# Interface mutations in a minibinder against an M67 family metallopeptidase

The target is an M67 family metallopeptidase from a Chloroflexota bacterium, and the sequence used may represent a single domain. The binding site combines a largely hydrophobic helix face with neighbouring strands and tyrosine-bearing loops.

Target sequence: MKLSNTQLAQLIAHARRDAPNETCGLIGGKDQRALKIYPLKNTHATPRVNFYADPLELLAAFRDIEANGWEHLAIYHSHCATEAYPSETDIARAYYPDAAHLIISLADPEQPRTRAFRISAGQVTEISVEVSAAQ

Starting design, a helical minibinder of 81 residues: QISRAMRQDLAWLINQAGHNAGVSPAEIARFLDELDRLEEPDAIDRVLKEVKAAIKRHDPGNRQATDTMDLARRELAEYAQ

Structure prediction before any mutation:
């Protein structure tokens, strides 16, 4: 999966802005290249350790991805205190077979970590995240 | 009949709302598997109704989850026009 430096900075800024609450969102793209980031409001009752994407914002993001002829390249959320790896809850709730799961960790707030995974049938496979200066 | 993007939309909404309402992972997986193999909007709408019914059984007062399913059904209906 390919991100620009600007896109990576947007993901980290979103995670930092919402901390200590988890952020969530979508990444629309094509041919494994991220083209647009869709930050979504987390409306979960316990947002420090869970996320529930606002359904109206989620539907608007889906419509924009479809209107552009893009794919749901990734879903993302943040871990404010833990590593950039899916928790048991993340794995159990992962049913989005065509998208990557991207996790931003603020466990070290000075050095955020971003990792991506394919999660299918309870199996976690790490995906490379390539970051480039060129857009 | 429905696009891959619409199918992914519905899958996320089902998964998020079902787990929030305490619908079992096995039940959610069955709904999502059924969604994946259906082509016709009317058949897919029946699955969305079943998901809402399961939400009401597990957590009758969960308006966040039931409202999510109502939005999913409206999105499908608009797409099918």
């Amino acid at each position: 999966m390919k991100l620009s430096n600007t896109q990576l900075a947007q993901l980290i800024a979103h995670a930092r802005r919402d901390a200590p609450n988890e952020t969530c969102g979508l990444i629309g793209g094509k041919d494994q290249r991220a083209l647009k980031i869709y930050p979504l409001k987390n409306t979960h009752a316990t947002p420090r350790v869970n996320f529930y994407a606002d359904p109206l914002e989620l539907l608007a993001a889906f419509r924009d991805i479809e209107a552009n002829g893009w794919e749901h390249l990734a879903i993302y959320h943040s871990h404010c205190a833990t590593e950039a790896y899916p928790s048991e809850t993340d794995i159990a709730r992962a049913y989005y077979p065509d998208a990557a799961h991207l996790i931003i960790s603020l466990a070290d707030p000075e050095q955020p970590r971003t990792r991506a995974f394919r999660i299918s049938a309870g199996q976690v496979t790490e995906i490379s995240v390539e970051v480039s200066a060129a857009q | 009949q429905i696009s891959r993007a619409m199918r992914q939309d519905l899958a996320w909404l089902i998964n998020q709302a079902g787990h929030n309402a305490g619908v079992s992972p096995a039940e959610i997986a069955r709904f999502l598997d059924e969604l994946d193999r259906l082509e016709e909007p009317d058949a897919i709408d029946r699955v969305l109704k079943e998901v809402k019914a399961a939400i009401k059984r597990h957590d009758p007062g969960n308006r966040q989850a039931t409202d999510t399913m109502d939005l999913a059904r409206r999105e499908l209906a608009e797409y099918a026009q």

None of these binders has been made or assayed, so all structures and binding effects are predictions.

Binder helix 1 lies across target Pro55, Leu58, Leu59 and Phe62, and its Trp12 reaches target Leu26 and Ile75. Binder helix 4 runs from target Thr43 and Tyr52 to Arg63, while helix 2 meets target Tyr95. Each step mutates the working design, meaning the best one so far, and is compared with it.

## The central hydrophobic face and its rim

In step 1, binder Leu13 to Trp lowers computed binding. Leucine sits against target Pro55, Leu58 and Leu59, whereas tryptophan retains only Leu59. The rigid indole probably fits this surface less well than the smaller aliphatic side chain. Leu13 stays.

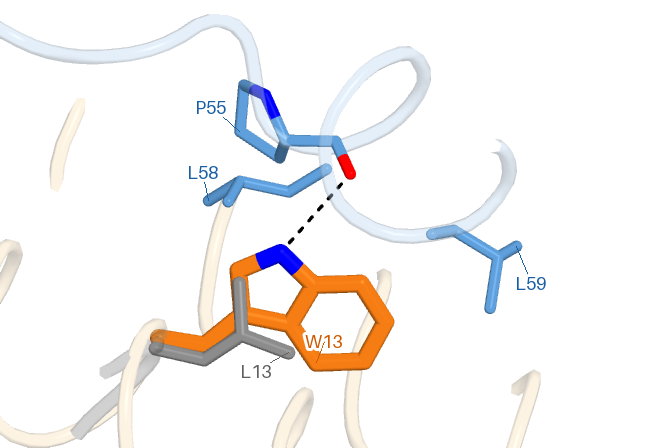
Binder Leu13 to Trp, with the old side chain in gray, the new one in orange, and target Pro55, Leu58 and Leu59 in blue. The close-ups each come from a single predicted structure, whose polar contacts are dashed; the description keeps to bonds found in a majority of the models.

Step 2 combines binder Arg4 to Pro with Arg74 to Lys, and computed binding is essentially unchanged. Arg4 only grazes target Asp98, and Pro4 has no persistent partner, nor does either residue at position 74. Binder Asn15 gains contact with target Tyr95. Both mutated positions appear peripheral, and neither mutation is kept.

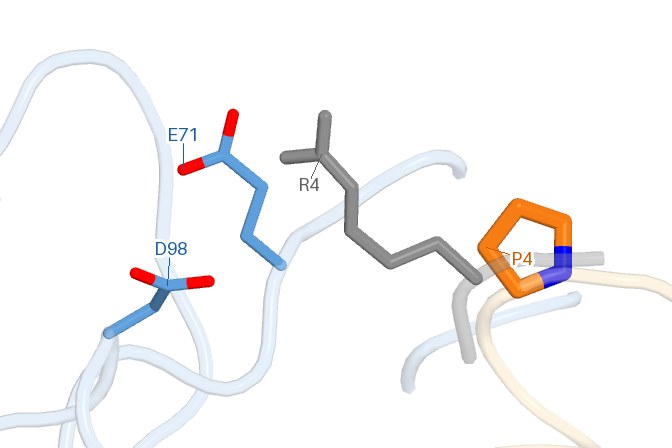
Binder Arg4 to Pro, shown with target Glu71 and Asp98.

Binder Tyr79 to His, in step 3, leaves computed binding about level. Either ring makes only marginal contact with target Glu66, and binder Gln8 loses contact with target His72 at no evident cost. The working design is unchanged.

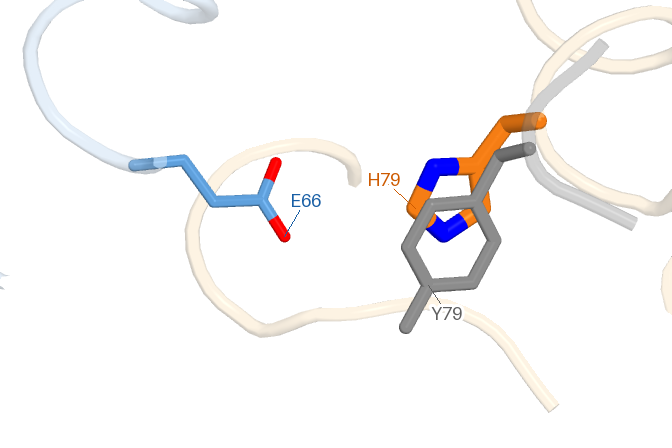
Binder Tyr79 to His, shown with target Glu66.

With binder Gln64 to Ile, the step 4 design is expected to bind about as well as the working design. Isoleucine preserves packing against target Tyr52 but cannot reproduce glutamine's hydrogen bonds to the backbone and side chain of target Thr43. Binder Gln8 also leaves target His72, and binder Glu78 loses its salt bridge to target Arg63, while binder Asn15 gains target Tyr95. The lost interactions may be worth little, or may be offset by packing. The mutation is not adopted.

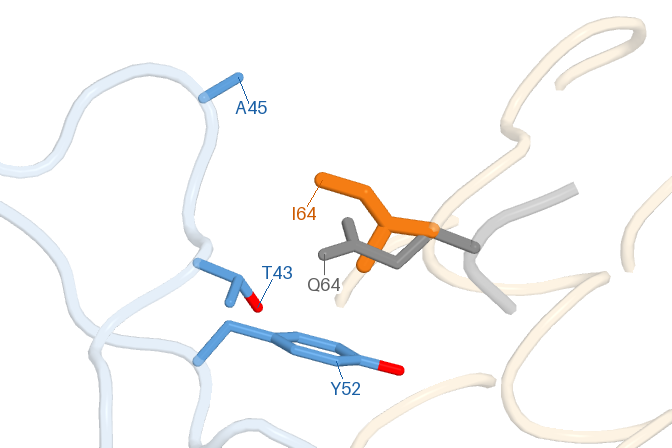
Binder Gln64 to Ile, shown with target Thr43, Ala45 and Tyr52.

Step 5 pairs binder Leu13 to Val with Leu32 to Met, and computed binding goes down. The shorter valine loses target Pro55 and scarcely reaches Leu58 and Leu59, whereas methionine keeps leucine's contact with target Tyr95. The salt bridge from binder Glu78 also disappears. Poorer filling at position 13 is a plausible cause, though it is not isolated, and the pair is discarded.

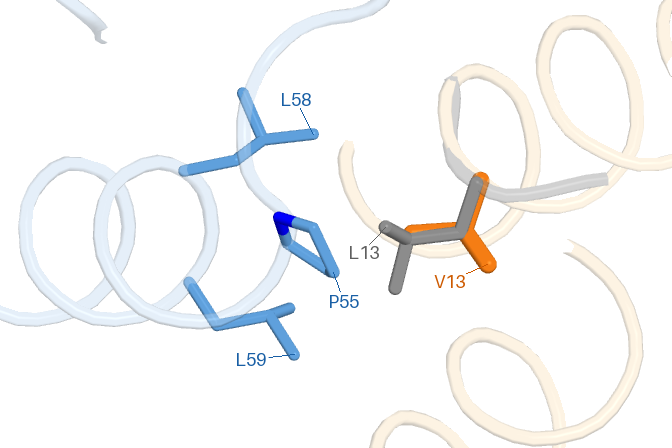
Binder Leu13 to Val, shown with target Pro55, Leu58 and Leu59.

The step 6 design, carrying binder Gln8 to Asn and Gln64 to Pro, is expected to be a weaker binder. Position 8 trades packing against target His72 and Tyr96 for a glancing contact with Asp98. Pro64 loses the hydrogen bonds to target Thr43 and most of the contact with Tyr52, although binder Asn15 gains target Tyr95. Reduced packing at either position, or proline's effect on helix 4, could be responsible. Neither mutation is retained.

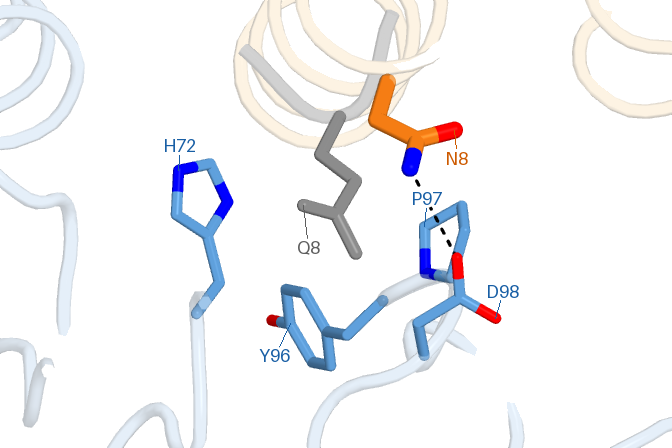
Binder Gln8 to Asn, shown with target His72, Tyr96, Pro97 and Asp98.

In step 7, binder Ala5 to Ser and Ala65 to Arg together reduce computed binding. Serine keeps alanine's contact with target Glu66 and adds a hydrogen bond to it, while Arg65 gives up a faint contact with target Tyr52. Elsewhere in the binder, Gln64 releases target Thr43, Gln8 leaves target His72 and Asn15 gains target Tyr95. Those secondary changes also occur without penalty in step 4, so the contacts do not clearly explain the decline. Both alanines stay.

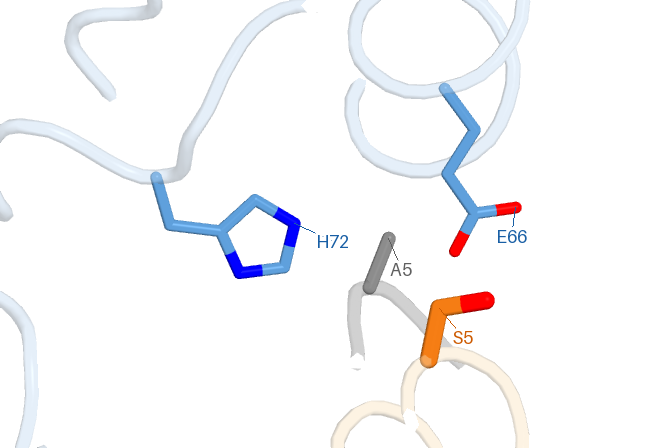
Binder Ala5 to Ser, shown with target Glu66 and His72.

Step 8 introduces binder Gln8 to Leu and Thr68 to Leu, and computed binding falls sharply. Leu8 contacts target Phe62 and Tyr96 in place of His72 and Tyr96. Thr68 hydrogen-bonds to target Tyr52 and rests against Pro55, but Leu68 only brushes them. The binder shifts, separating its Asp9, Trp12 and Leu13 from target Phe62, Leu26 and Leu59, respectively. This disturbance of the central packing probably explains the loss, although either mutation could cause it. Both are dropped.

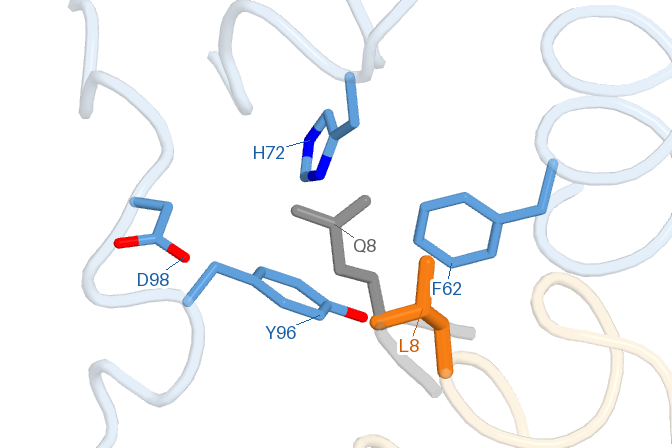
Binder Gln8 to Leu, shown with target Phe62, His72, Tyr96 and Asp98.

## The target's tyrosine loops and Arg63

In step 9, binder His19 to Phe raises computed binding. Histidine lies against target Arg93, and phenylalanine covers Ala92 as well. A larger, nonpolar ring plausibly suits the alanine methyl group and the aliphatic part of the arginine. Binder Asn15 also gains a hydrogen bond to target Tyr96, while binder Gln8 leaves target His72. Phe19 enters the working design.

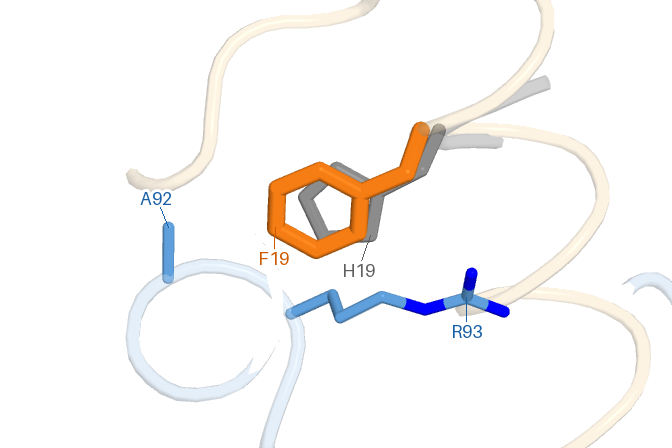
Binder His19 to Phe, shown with target Ala92 and Arg93.

Binder Gln16 to Ser, in step 10, is expected to give a much weaker binder. Glutamine fits against target Tyr52 and Ala53 and hydrogen-bonds to the Ala53 backbone. Serine keeps only a slight contact with Tyr52, apparently being too short to supply either the packing or the bond. Gln16 is retained.

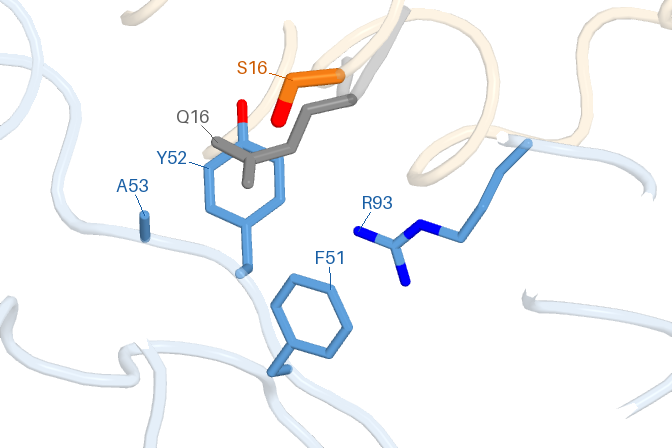
Binder Gln16 to Ser, shown with target Phe51, Tyr52, Ala53 and Arg93.

Step 11 changes binder Glu75 to Ala, and computed binding decreases. Alanine still touches target Leu59 but cannot form glutamate's salt bridge to target Arg63. Binder Ala5 also loses target Glu66, and binder Asn15 loses its bond to target Tyr96. The result suggests that charge pairing with Arg63 is useful, and the mutation is set aside.

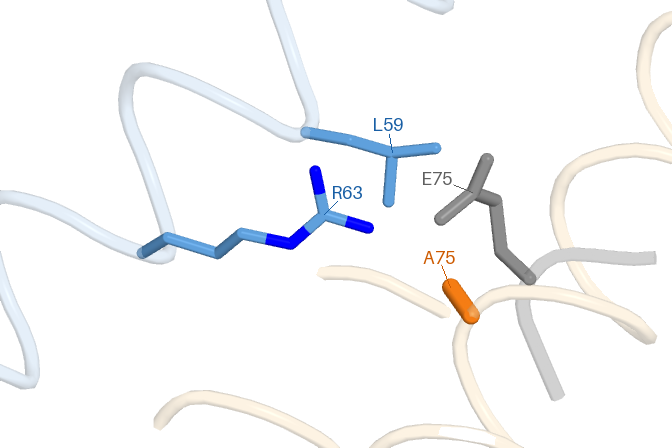
Binder Glu75 to Ala, shown with target Leu59 and Arg63.

With binder Gln16 to Phe and Asp33 to Glu in step 12, computed binding goes down steeply. Phenylalanine contacts target Phe51, Tyr52, Leu58 and Ile75 but forfeits the hydrogen bond to the Ala53 backbone. Glu33 loses aspartate's marginal contact with target Tyr95, and binder Gln8 regains target His72. Read alongside step 10, this suggests that added hydrophobic contact cannot replace the backbone bond, though Glu33 may contribute. The pair is not kept.

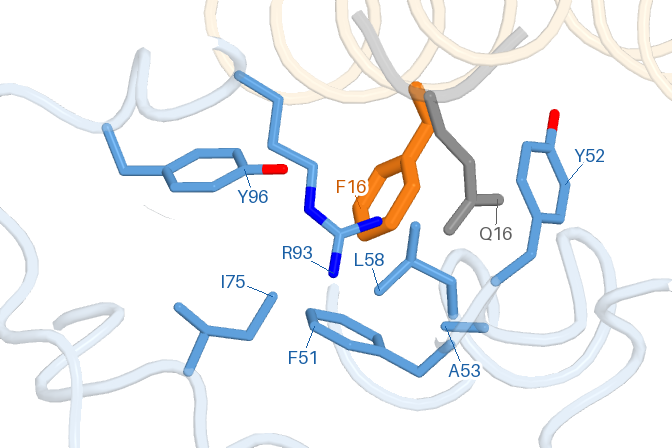
Binder Gln16 to Phe, shown with target residues including Phe51, Tyr52, Ala53, Leu58 and Ile75.

Step 13, binder Asn15 to Ser, is expected to yield a weaker binder. Asparagine hydrogen-bonds to target Tyr96 and the backbone of target Arg93, whereas serine merely skims Tyr95. The longer amide probably reaches partners that the hydroxyl cannot, and Asn15 stays.

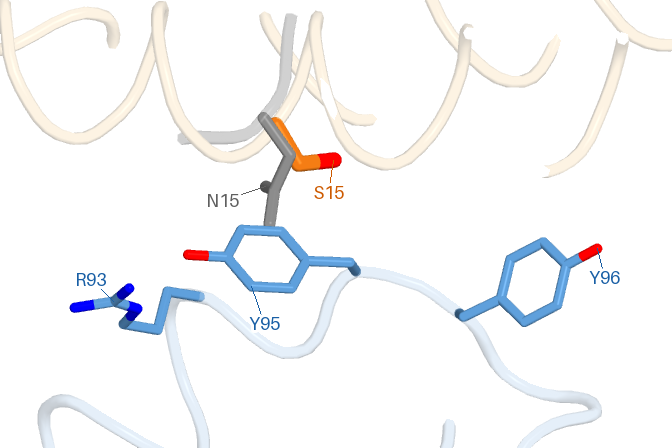
Binder Asn15 to Ser, shown with target Arg93, Tyr95 and Tyr96.

In step 14, binder Ala17 to Arg causes a large drop in computed binding. Alanine lies just within reach of target Tyr52. With arginine, the binder cannot be placed reliably, so no new contacts can be assigned. There may be too little room for a long, charged side chain. The working design keeps Ala17.

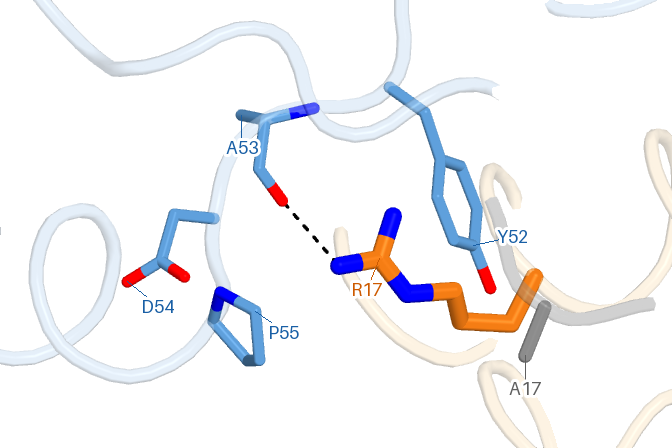
Binder Ala17 to Arg, shown with target Tyr52, Ala53, Asp54 and Pro55.

The step 15 design, with binder Leu32 to Tyr, is expected to be a far weaker binder. Both side chains lie against target Tyr95, so the contacts do not account for the difference. One possibility is that the bulky ring fits poorly between binder helix 2 and the target loop. Leu32 remains.

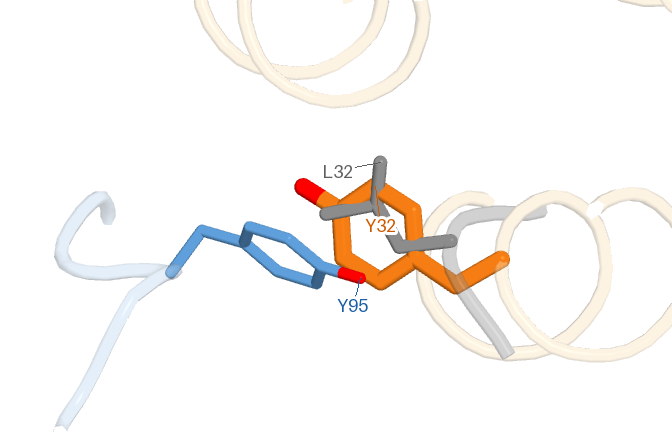
Binder Leu32 to Tyr, shown with target Tyr95.

## The target's Leu59 helix and flanking loops

Step 16 combines binder Asp9 to Phe with Ala29 to Phe, and computed binding goes up. Asp9 holds a carboxylate against hydrophobic target Leu59 and Phe62; phenylalanine keeps those contacts and adds Leu58. Ala29 has no stable partner, whereas Phe29 reaches target Ala94 and Tyr95. Binder Asn15 loses its bond to target Tyr96. Both rings plausibly bury more nonpolar surface, but their contributions cannot be separated. Both are carried forward.

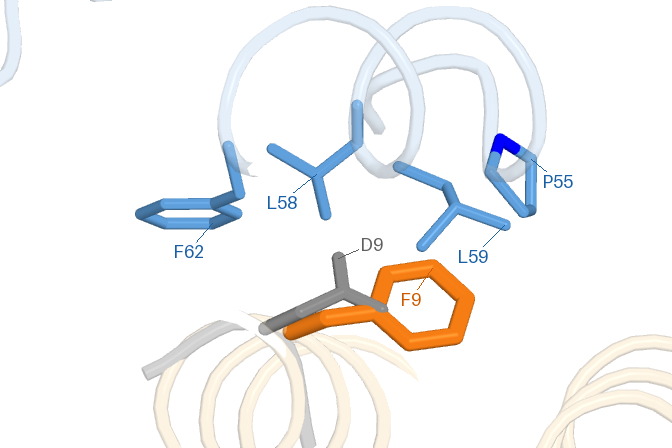
Binder Asp9 to Phe, shown with target Pro55, Leu58, Leu59 and Phe62.

In step 17, binder Gln16 to His and Gln64 to Val greatly lower computed binding. Histidine keeps contact with target Tyr52 and adds Phe51, but lacks the bond to the Ala53 backbone. Valine stays against target Tyr52 and loses the bonds to Thr43. Because the similar isoleucine is tolerated in step 4, position 16 is the likelier cause. Both glutamines stay.

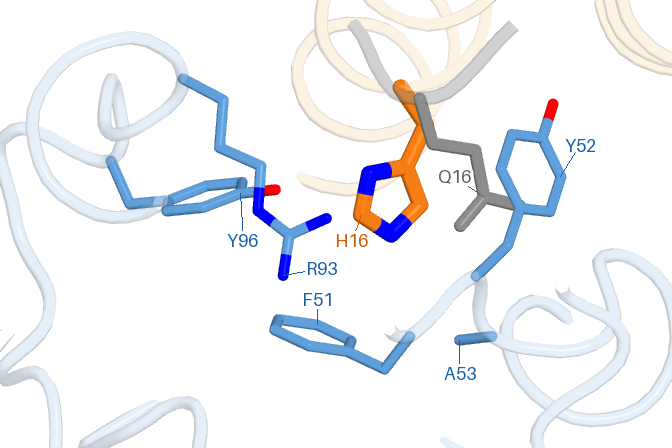
Binder Gln16 to His, shown with target Phe51, Tyr52, Ala53, Arg93 and Tyr96.

With binder Glu75 to Lys and Tyr79 to Glu, the step 18 design is expected to be a stronger binder. Lys75 maintains contact with target Leu59 but gives up the salt bridge to Arg63. Glu79, replacing a tyrosine with no lasting target contact, forms that bridge from one helical turn farther along. The backbone of binder Arg4 gains a hydrogen bond to target Glu66, and binder Ala5 and Phe9 gain target Arg63 and Pro55, respectively. Relocating the acid may let helix 1 settle more closely, although neither mutation is tested alone. Both are adopted.

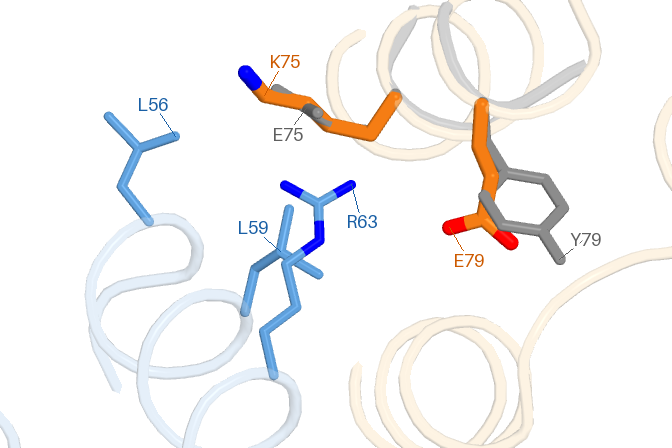
Binder Glu75 to Lys and Tyr79 to Glu, shown with target Leu56, Leu59 and Arg63.

## The interface as a whole

The best design overall is that of step 18, carrying Asp9 to Phe, His19 to Phe, Ala29 to Phe, Glu75 to Lys and Tyr79 to Glu. It is expected to be a much stronger binder than the starting design, and its interface is modelled with confidence.

Final sequence: QISRAMRQFLAWLINQAGFNAGVSPAEIFRFLDELDRLEEPDAIDRVLKEVKAAIKRHDPGNRQATDTMDLARRKLAEEAQ

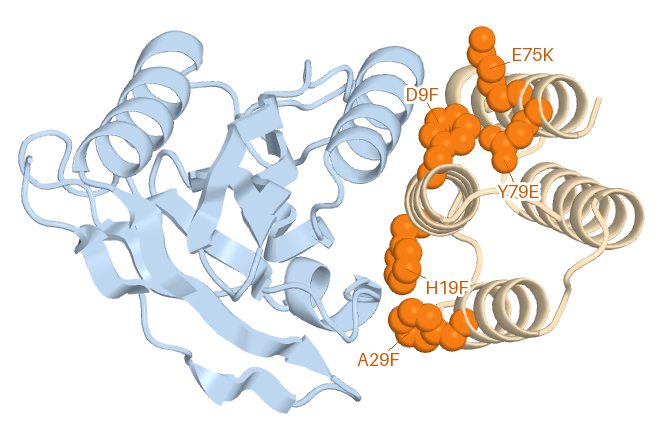
The final complex, with the target in pale blue, the binder in pale orange and side chains that differ from the start as orange spheres.

The predictions favor a hydrophobic centre on binder helix 1, where Phe9, Trp12 and Leu13 together cover target Pro55, Leu58, Leu59 and Phe62. Leucine is preferred among the residues tried at position 13, while the role of Trp12 is inferred from contacts alone. At the edges, the predictions favor binder Phe19 against target Ala92 and Arg93, and binder Leu32 and Phe29 against target Tyr95, with Phe29 and Phe9 supported only as a pair.

They also favor amides that reach the target backbone, above all binder Gln16 at target Ala53, and also binder Asn15 at target Arg93. On helix 4, an acid facing target Arg63 is preferred, and Glu79 with Lys75 is the best arrangement tried. Binder position 64 accepts either glutamine or isoleucine against target Tyr52.

The predictions argue against replacing binder Gln16, shortening Asn15, removing the acid at position 75 without supplying another, and placing arginine at position 17 or tyrosine at position 32. They also disfavor paired leucines at binder positions 8 and 68. Added hydrophobic bulk appears useful where it reaches more nonpolar target surface while preserving the binder's placement and its hydrogen bonds to the target backbone.